A nanobody against the transcription antitermination protein NusB

The nanobody covered a patch of NusB made up of a short loop and the helical surface beside it, with polar, charged and hydrophobic side chains close together. The binding changes described here, like the structures, came from a computational model and were not observed in experiments.

Target sequence: MALNPHKMREIVFHLLYSSDFTQSGQEDSFSVLMQLHQVTKKNLYTAEAQAQEIRTQLPKIDQMISETAKEYEFDRIPRVERNLLRLGVFEIYFSTLPPKVAISEAVRLARKFASSESANFINAILDALYKNKLEGVQ

Starting nanobody: EVQLVESGGGVVQPGGSLRLSCVASRITVSSVSMAWYRQTPGNQRDWLATITASGWIEYADSVKGRFTVSRDNAKNTVYLQMNSLRPEDTALYYCRDGRDNYWGQGTLVTVSS

Modelled complex:
């Protein structure tokens, strides 16, 4: 059974987040995620494929975040916010989702896993990136 | 340059079904995000559905349960199966790629009694 997009996006976020901590133990992370989210191994491989697409674009994505959030050192952005920004930027620039859906989902996850202040920060950065995309289209 | 060609539109009664096709050239549909949108006169294009390179699918609430997106990589084609069509589904339907932001010319769907 295919997962709903909100839960899949949450799993993708967790997979991105865990990559910041360790290069080993991916199978341990899968076991925990399978139990926590009550999902199949097939569901996790689909989410991992999406996470890997995001990782392929990280040099470009991280540069875009750094250029937009000039008042912040990229490495000092907390890991939750950093990986939610990465997910959001990917969905705005490398996906066909409406930017409003991408922003709303990143903000929802920020409220769930961090704070309202984090959600406001993520909203501000992703909105600025979305406006840059609109100007580039014209 | 990328070309996206939609087809399969037509006139159908309420409750009917249609399958739209989007044939792509100079881009591989399985390597990028692909989407369906629709537009009525005087309005912005409305997003309907997305299929990512990894095969992840997401639908707008207005069409969830009635529309199904799929792809055939051998034919480099993305499909939109539309069931239980309503008069408000009348629109020009477009496919779109997420890498270079190309659009097709659209295919017209008319749902009328």
């Amino acid at each position: 059974m295919a997962l709903n997009p909100h839960k899949m996006r949450e799993i993708v976020f967790h997979l991105l987040y865990s990559s910041d901590f360790t290069q080993s133990g991916q199978e341990d992370s899968f076991s925990v995620l399978m139990q926590l989210h009550q999902v199949t191994k097939k569901n996790l491989y689909t989410a991992e494929a999406q996470a890997q697409e995001i990782r392929t674009q990280l040099p470009k994505i991280d540069q875009m975040i750094s250029e937009t959030a000039k008042e912040y050192e990229f490495d000092r952005i907390p890991r939750v916010e950093r990986n939610l920004l990465r997910l959001g930027v990917f969905e705005i620039y490398f996906s066909t989702l409406p930017p409003k859906v991408a922003i709303s989902e990143a903000v929802r996850l920020a409220r769930k896993f961090a704070s309202s202040e984090s959600a406001n920060f993520i909203n501000a950065i992703l909105d600025a990136l979305y406006k840059n995309k609109l100007e580039g289209v014209q | 340059e990328v070309q996206l060609v939609e087809s399969g539109g037509g006139v159908v009664q309420p409750g009917g079904s249609l399958r739209l096709s989007c044939v792509a050239s100079r881009i591989t549909v399985s390597s990028v995000s692909m989407a369906w949108y629709r537009q009525t006169p005087g309005n912005q294009r409305d997003w309907l559905a997305t299929i990512t390179a990894s095969g992840w699918i997401e639908y707008a609430d207005s069409v969830k349960g009635r529309f199904t997106v799929s792809r055939d990589n051998a034919k480099n084609t993305v499909y939109l199966q539309m069931n239980s069509l309503r008069p408000e589904d009348t629109a020009l339907y477009y496919c779109r790629d997420g890498r270079d932001n190309y659009w097709g010319q659209g295919t017209l769907v008319t749902v009328s009694s």

Residues are numbered sequentially along each chain, without an antibody numbering scheme. At the start, the binder's CDR1 and framework met the target loop from Ser95 to Pro98, while CDR2 reached helical residues including Pro5, Met8, Arg9, Ala49, Gln50 and Glu53. Each design made one substitution in the binder and was compared with the reference, the best design up to that point.

Ser54Tyr, in CDR2, was predicted to weaken binding. The serine had rested against target Ala49 and hydrogen-bonded to Gln50, and its backbone had bonded to Glu53. The model could not place the tyrosine variant reliably, so its contacts were unknown; the ring may have been too large to sit so close to the helix.

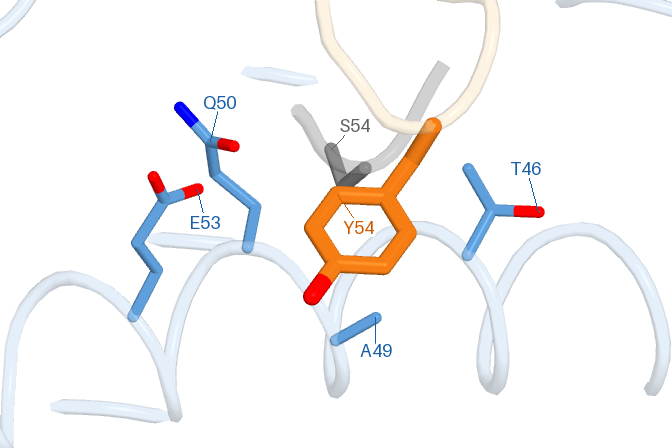
Ser54Tyr near target Ala49, Gln50 and Glu53, with the old side chain gray, the new one orange and target residues blue. In every panel, a dashed line is a polar contact in that particular model; the text follows the consensus of the predictions, so the two can differ.

Glu58Gln, also in CDR2, ranked better and became the reference. The glutamate's salt bridge to target Arg9 gave way to a hydrogen bond, while packing against Pro5 and Leu97 remained. Binder Thr52 and Ser54 gained packing on target Gln50, although Ser54 lost its backbone bond to Glu53. A neutral amide may have been cheaper to bury beside hydrophobic residues.

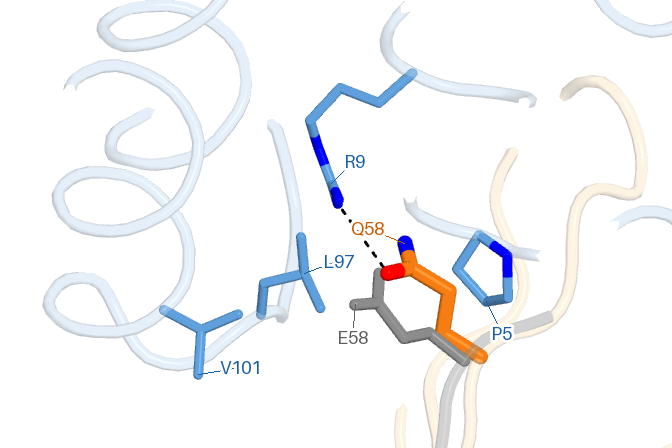
Glu58Gln with target Pro5, Arg9 and Leu97.

With Trp56Tyr, predicted affinity decreased sharply. This CDR2 tryptophan had lain against target Pro5, Met8, Arg9 and Gln50, and the variant had no dependable pose. Tyrosine's smaller ring probably could not span the same surface.

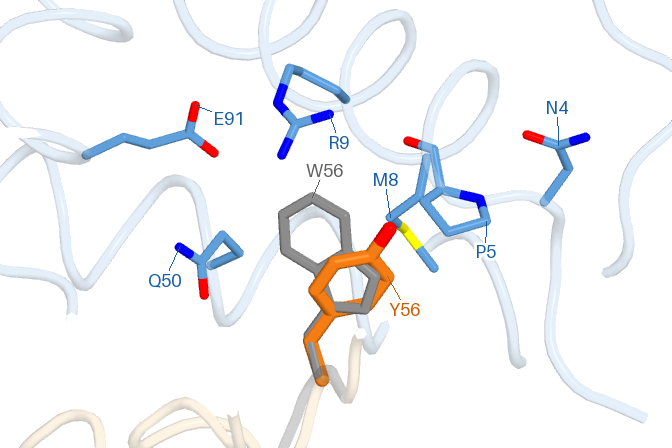
Trp56Tyr, overlaid on the reference pose, with target Pro5, Met8, Arg9 and Gln50.

Ser33Tyr, in CDR1, was expected to be a much weaker binder. The serine had nestled against target Ser95 and Thr96, hydrogen-bonding to both the side chain and backbone of Thr96. The variant's placement was uncertain, but so close a fit plausibly left no room for a ring.

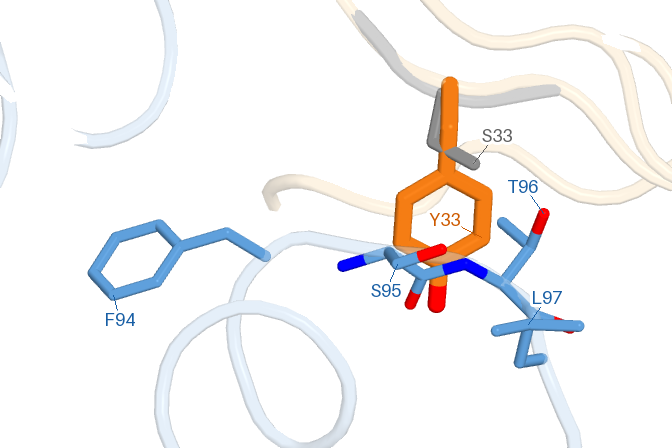
Ser33Tyr, overlaid on the reference pose, beside target Phe94 through Leu97.

Ser33Ala was predicted to be very harmful as well, again without a reliable pose. Alanine adds no bulk but lacks the hydroxyl, which suggested that the hydrogen bonds to target Thr96 mattered in addition to size.

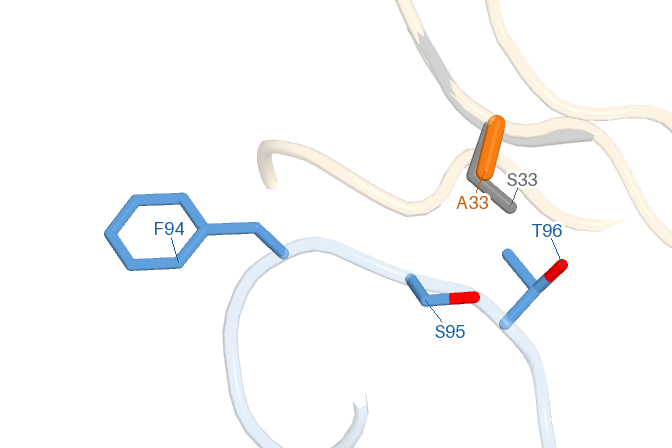
Ser33Ala, overlaid on the reference pose, with target Phe94, Ser95 and Thr96.

Asp100Tyr, in CDR3, was predicted to be helpful and was carried forward alongside Gln58. Neither the aspartate nor the tyrosine made lasting contact with the target, so the contacts did not explain the gain.

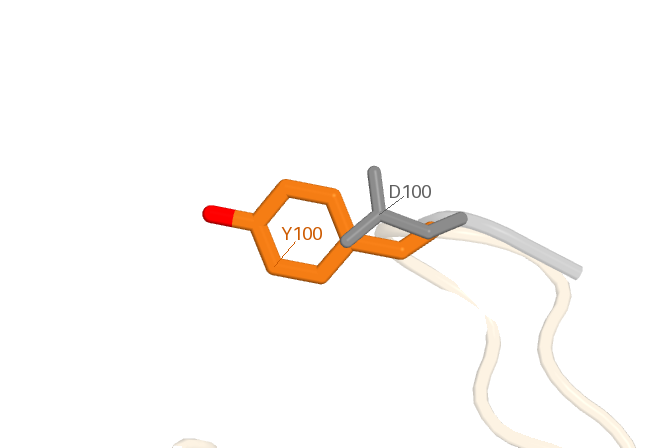
Asp100Tyr, with no target residue near enough to be drawn.

Trp56Tyr, repeated on this new reference, ranked far worse. The tryptophan's packing on target Pro5, Met8, Arg9 and Gln50 was again replaced by an unresolved pose. The apparent need for the larger ring thus held with either residue at binder position 100.

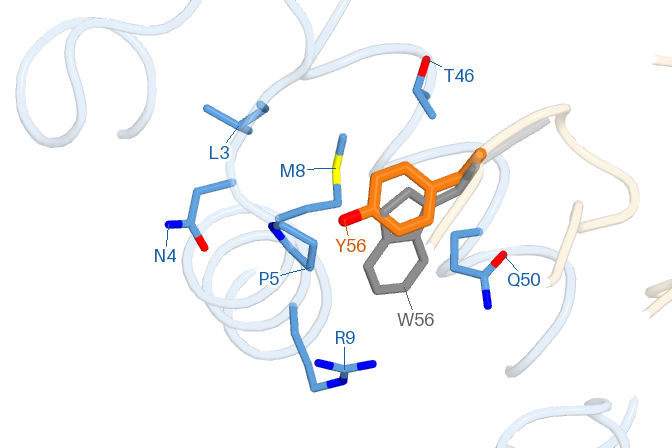
Trp56Tyr, overlaid on the updated reference pose, with target Pro5, Met8, Arg9 and Gln50.

Ser33Lys was predicted to weaken binding greatly. In this reference the serine hydrogen-bonded to target Ser95 as well as Thr96, and the lysine variant could not be positioned with confidence. Lysine can donate hydrogen bonds, but its charged tip probably lay too far out to replace those of a short hydroxyl side chain.

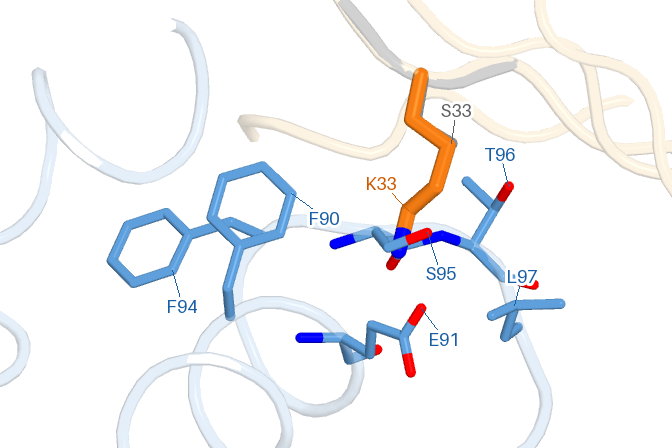
Ser33Lys, overlaid on the reference pose, near target Glu91, Ser95 and Thr96.

For Thr50Val, in CDR2, predicted affinity fell steeply. The threonine had hydrogen-bonded to target Thr96, and the variant gave no trustworthy pose. Valine has nearly the same shape, with a methyl in place of the hydroxyl, so the lost hydrogen bond was the likeliest cause.

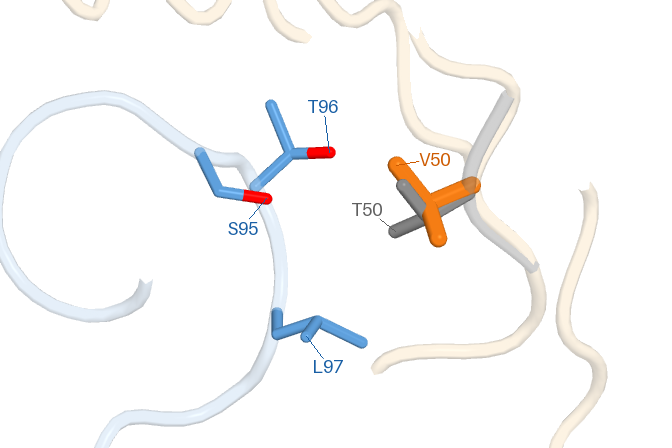
Thr50Val, overlaid on the reference pose, with target Ser95, Thr96 and Leu97.

Thr52Gln, in CDR2, was predicted to strengthen binding greatly and joined Gln58 and Tyr100 in the reference. The threonine had packed against target Gln50 and hydrogen-bonded to it. Glutamine kept the packing but bonded to target Ser95 instead. Its extra length apparently let one side chain link the helix to the loop.

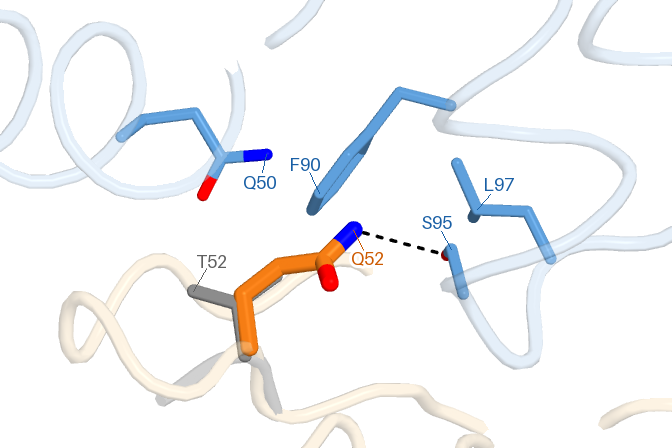
Thr52Gln with target Gln50, Phe90, Ser95 and Leu97.

Gly98Ser, in CDR3, was predicted to be harmless but no help, and the reference stayed. Glycine had only grazed target Tyr93 through Thr96, whereas serine packed against Ser95. Binder Thr50 gained packing and a backbone hydrogen bond at target Thr96, while binder Tyr37 lost its bond to that backbone and binder Arg96 lost its packing on the same residue. These changes may have cancelled out.

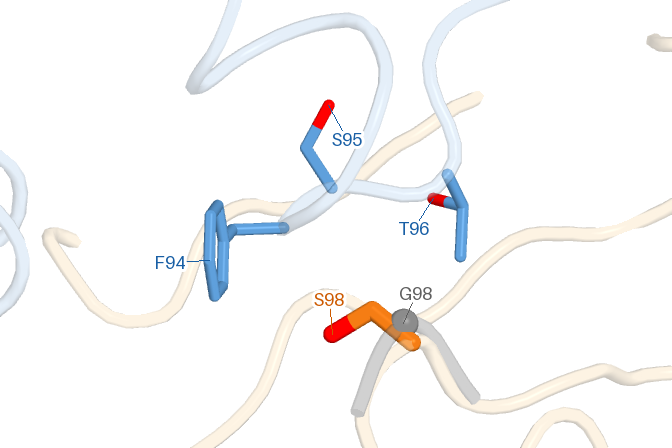
Gly98Ser beside target Phe94, Ser95 and Thr96.

Ser54Glu ranked far worse. Glutamate still touched target Ala49, but lost the serine's packing and hydrogen bond with Gln50 and brought a negative charge near target Glu53. Binder Ala53 also lost contact with Glu53, although binder Thr50 gained a bond to the backbone of target Thr96. Charge repulsion probably compounded the poor fit of a larger side chain.

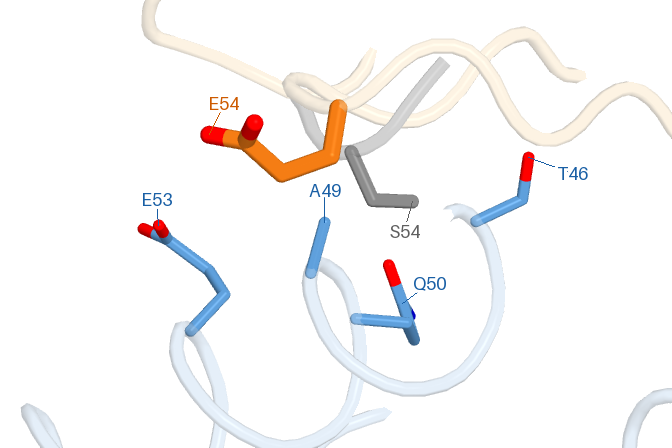
Ser54Glu with target Ala49, Gln50 and Glu53.

Ser33Gln was expected to be a far weaker binder. No reliable pose emerged to replace the serine's close fit against target Ser95 and Thr96. Taken with tyrosine, alanine and lysine, this suggested that the site needed both small size and a hydroxyl, and that polarity alone was not enough.

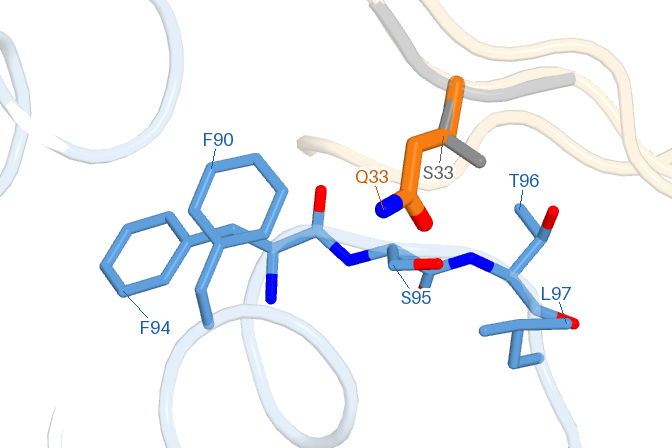
Ser33Gln, overlaid on the reference pose, near target Phe90, Ser95 and Thr96.

Ser54Leu was predicted to be very harmful, and its pose was uncertain. Leucine could not supply the serine's side-chain hydrogen bond to target Gln50, and it added bulk beside Ala49. Since aromatic, acidic and aliphatic replacements had all ranked lower, a small polar residue seemed to suit this spot best.

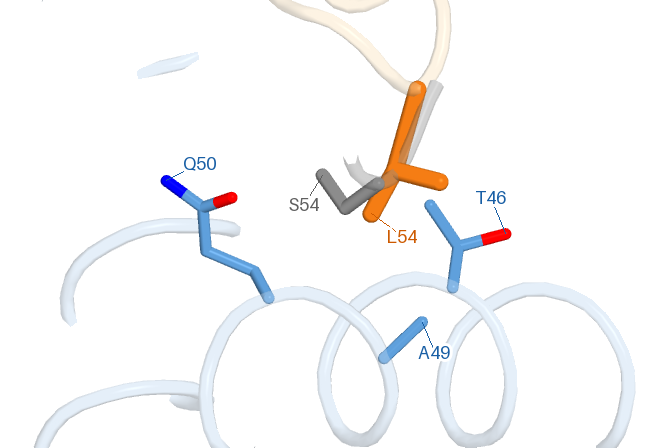
Ser54Leu with target Thr46, Ala49 and Gln50.

Gln52Tyr ranked worse. Tyrosine kept the packing on target Gln50, added packing on Phe90 and Ser95, and hydrogen-bonded to Glu91, while binder Thr50 gained a bond to the backbone of target Thr96. However, the glutamine's hydrogen bond to Ser95 disappeared, and binder Gln58 lost contact with target Leu97. Those losses may have outweighed the broader contact of the ring.

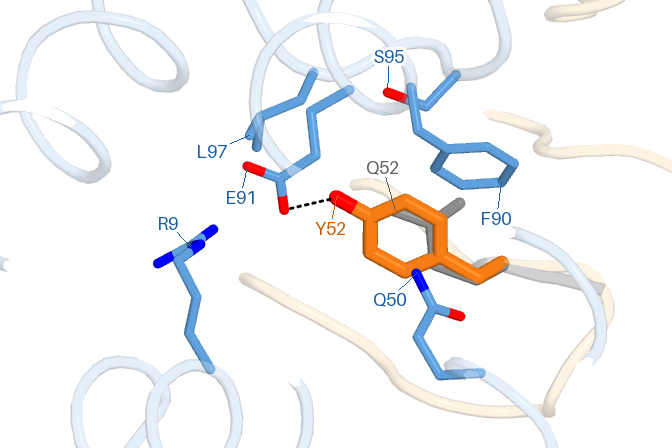
Gln52Tyr with target Gln50, Phe90, Glu91 and Ser95.

The best design overall was Thr52Gln + Glu58Gln + Asp100Tyr. It ranked far better than the starting nanobody, and its interface was modelled with confidence.

Final nanobody: EVQLVESGGGVVQPGGSLRLSCVASRITVSSVSMAWYRQTPGNQRDWLATIQASGWIQYADSVKGRFTVSRDNAKNTVYLQMNSLRPEDTALYYCRDGRYNYWGQGTLVTVSS

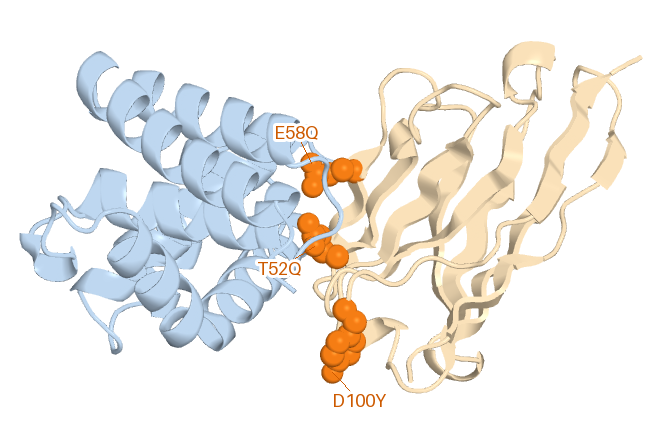
The final complex, with the target pale blue, the binder pale orange and the side chains changed from the start shown as orange spheres.

At the target loop, the predictions favored short hydroxyl side chains, with binder Ser33 and Thr50 both hydrogen-bonding to Thr96. Binder Ala35 and Tyr37 also engaged Thr96, and Trp47 covered Leu97 and Pro98, though these three were never varied. On the helices, the predictions favored the broad ring of binder Trp56 over target Pro5, Met8, Arg9 and Gln50, and the small polar Ser54 against Ala49 and Gln50. Glutamine was preferred at binder position 52, reaching from target Gln50 to Ser95, and at position 58, meeting Arg9 without a charge. Tyr100 was favored for reasons the contacts did not reveal. Binder Arg96 remained near the like charge of target Lys133, with untested consequences.

The predictions argued against removing the hydroxyl at binder position 33 or 50, enlarging 33 or 54, shrinking the ring at 56, putting tyrosine in place of Gln52, and bringing an acidic side chain near target Glu53.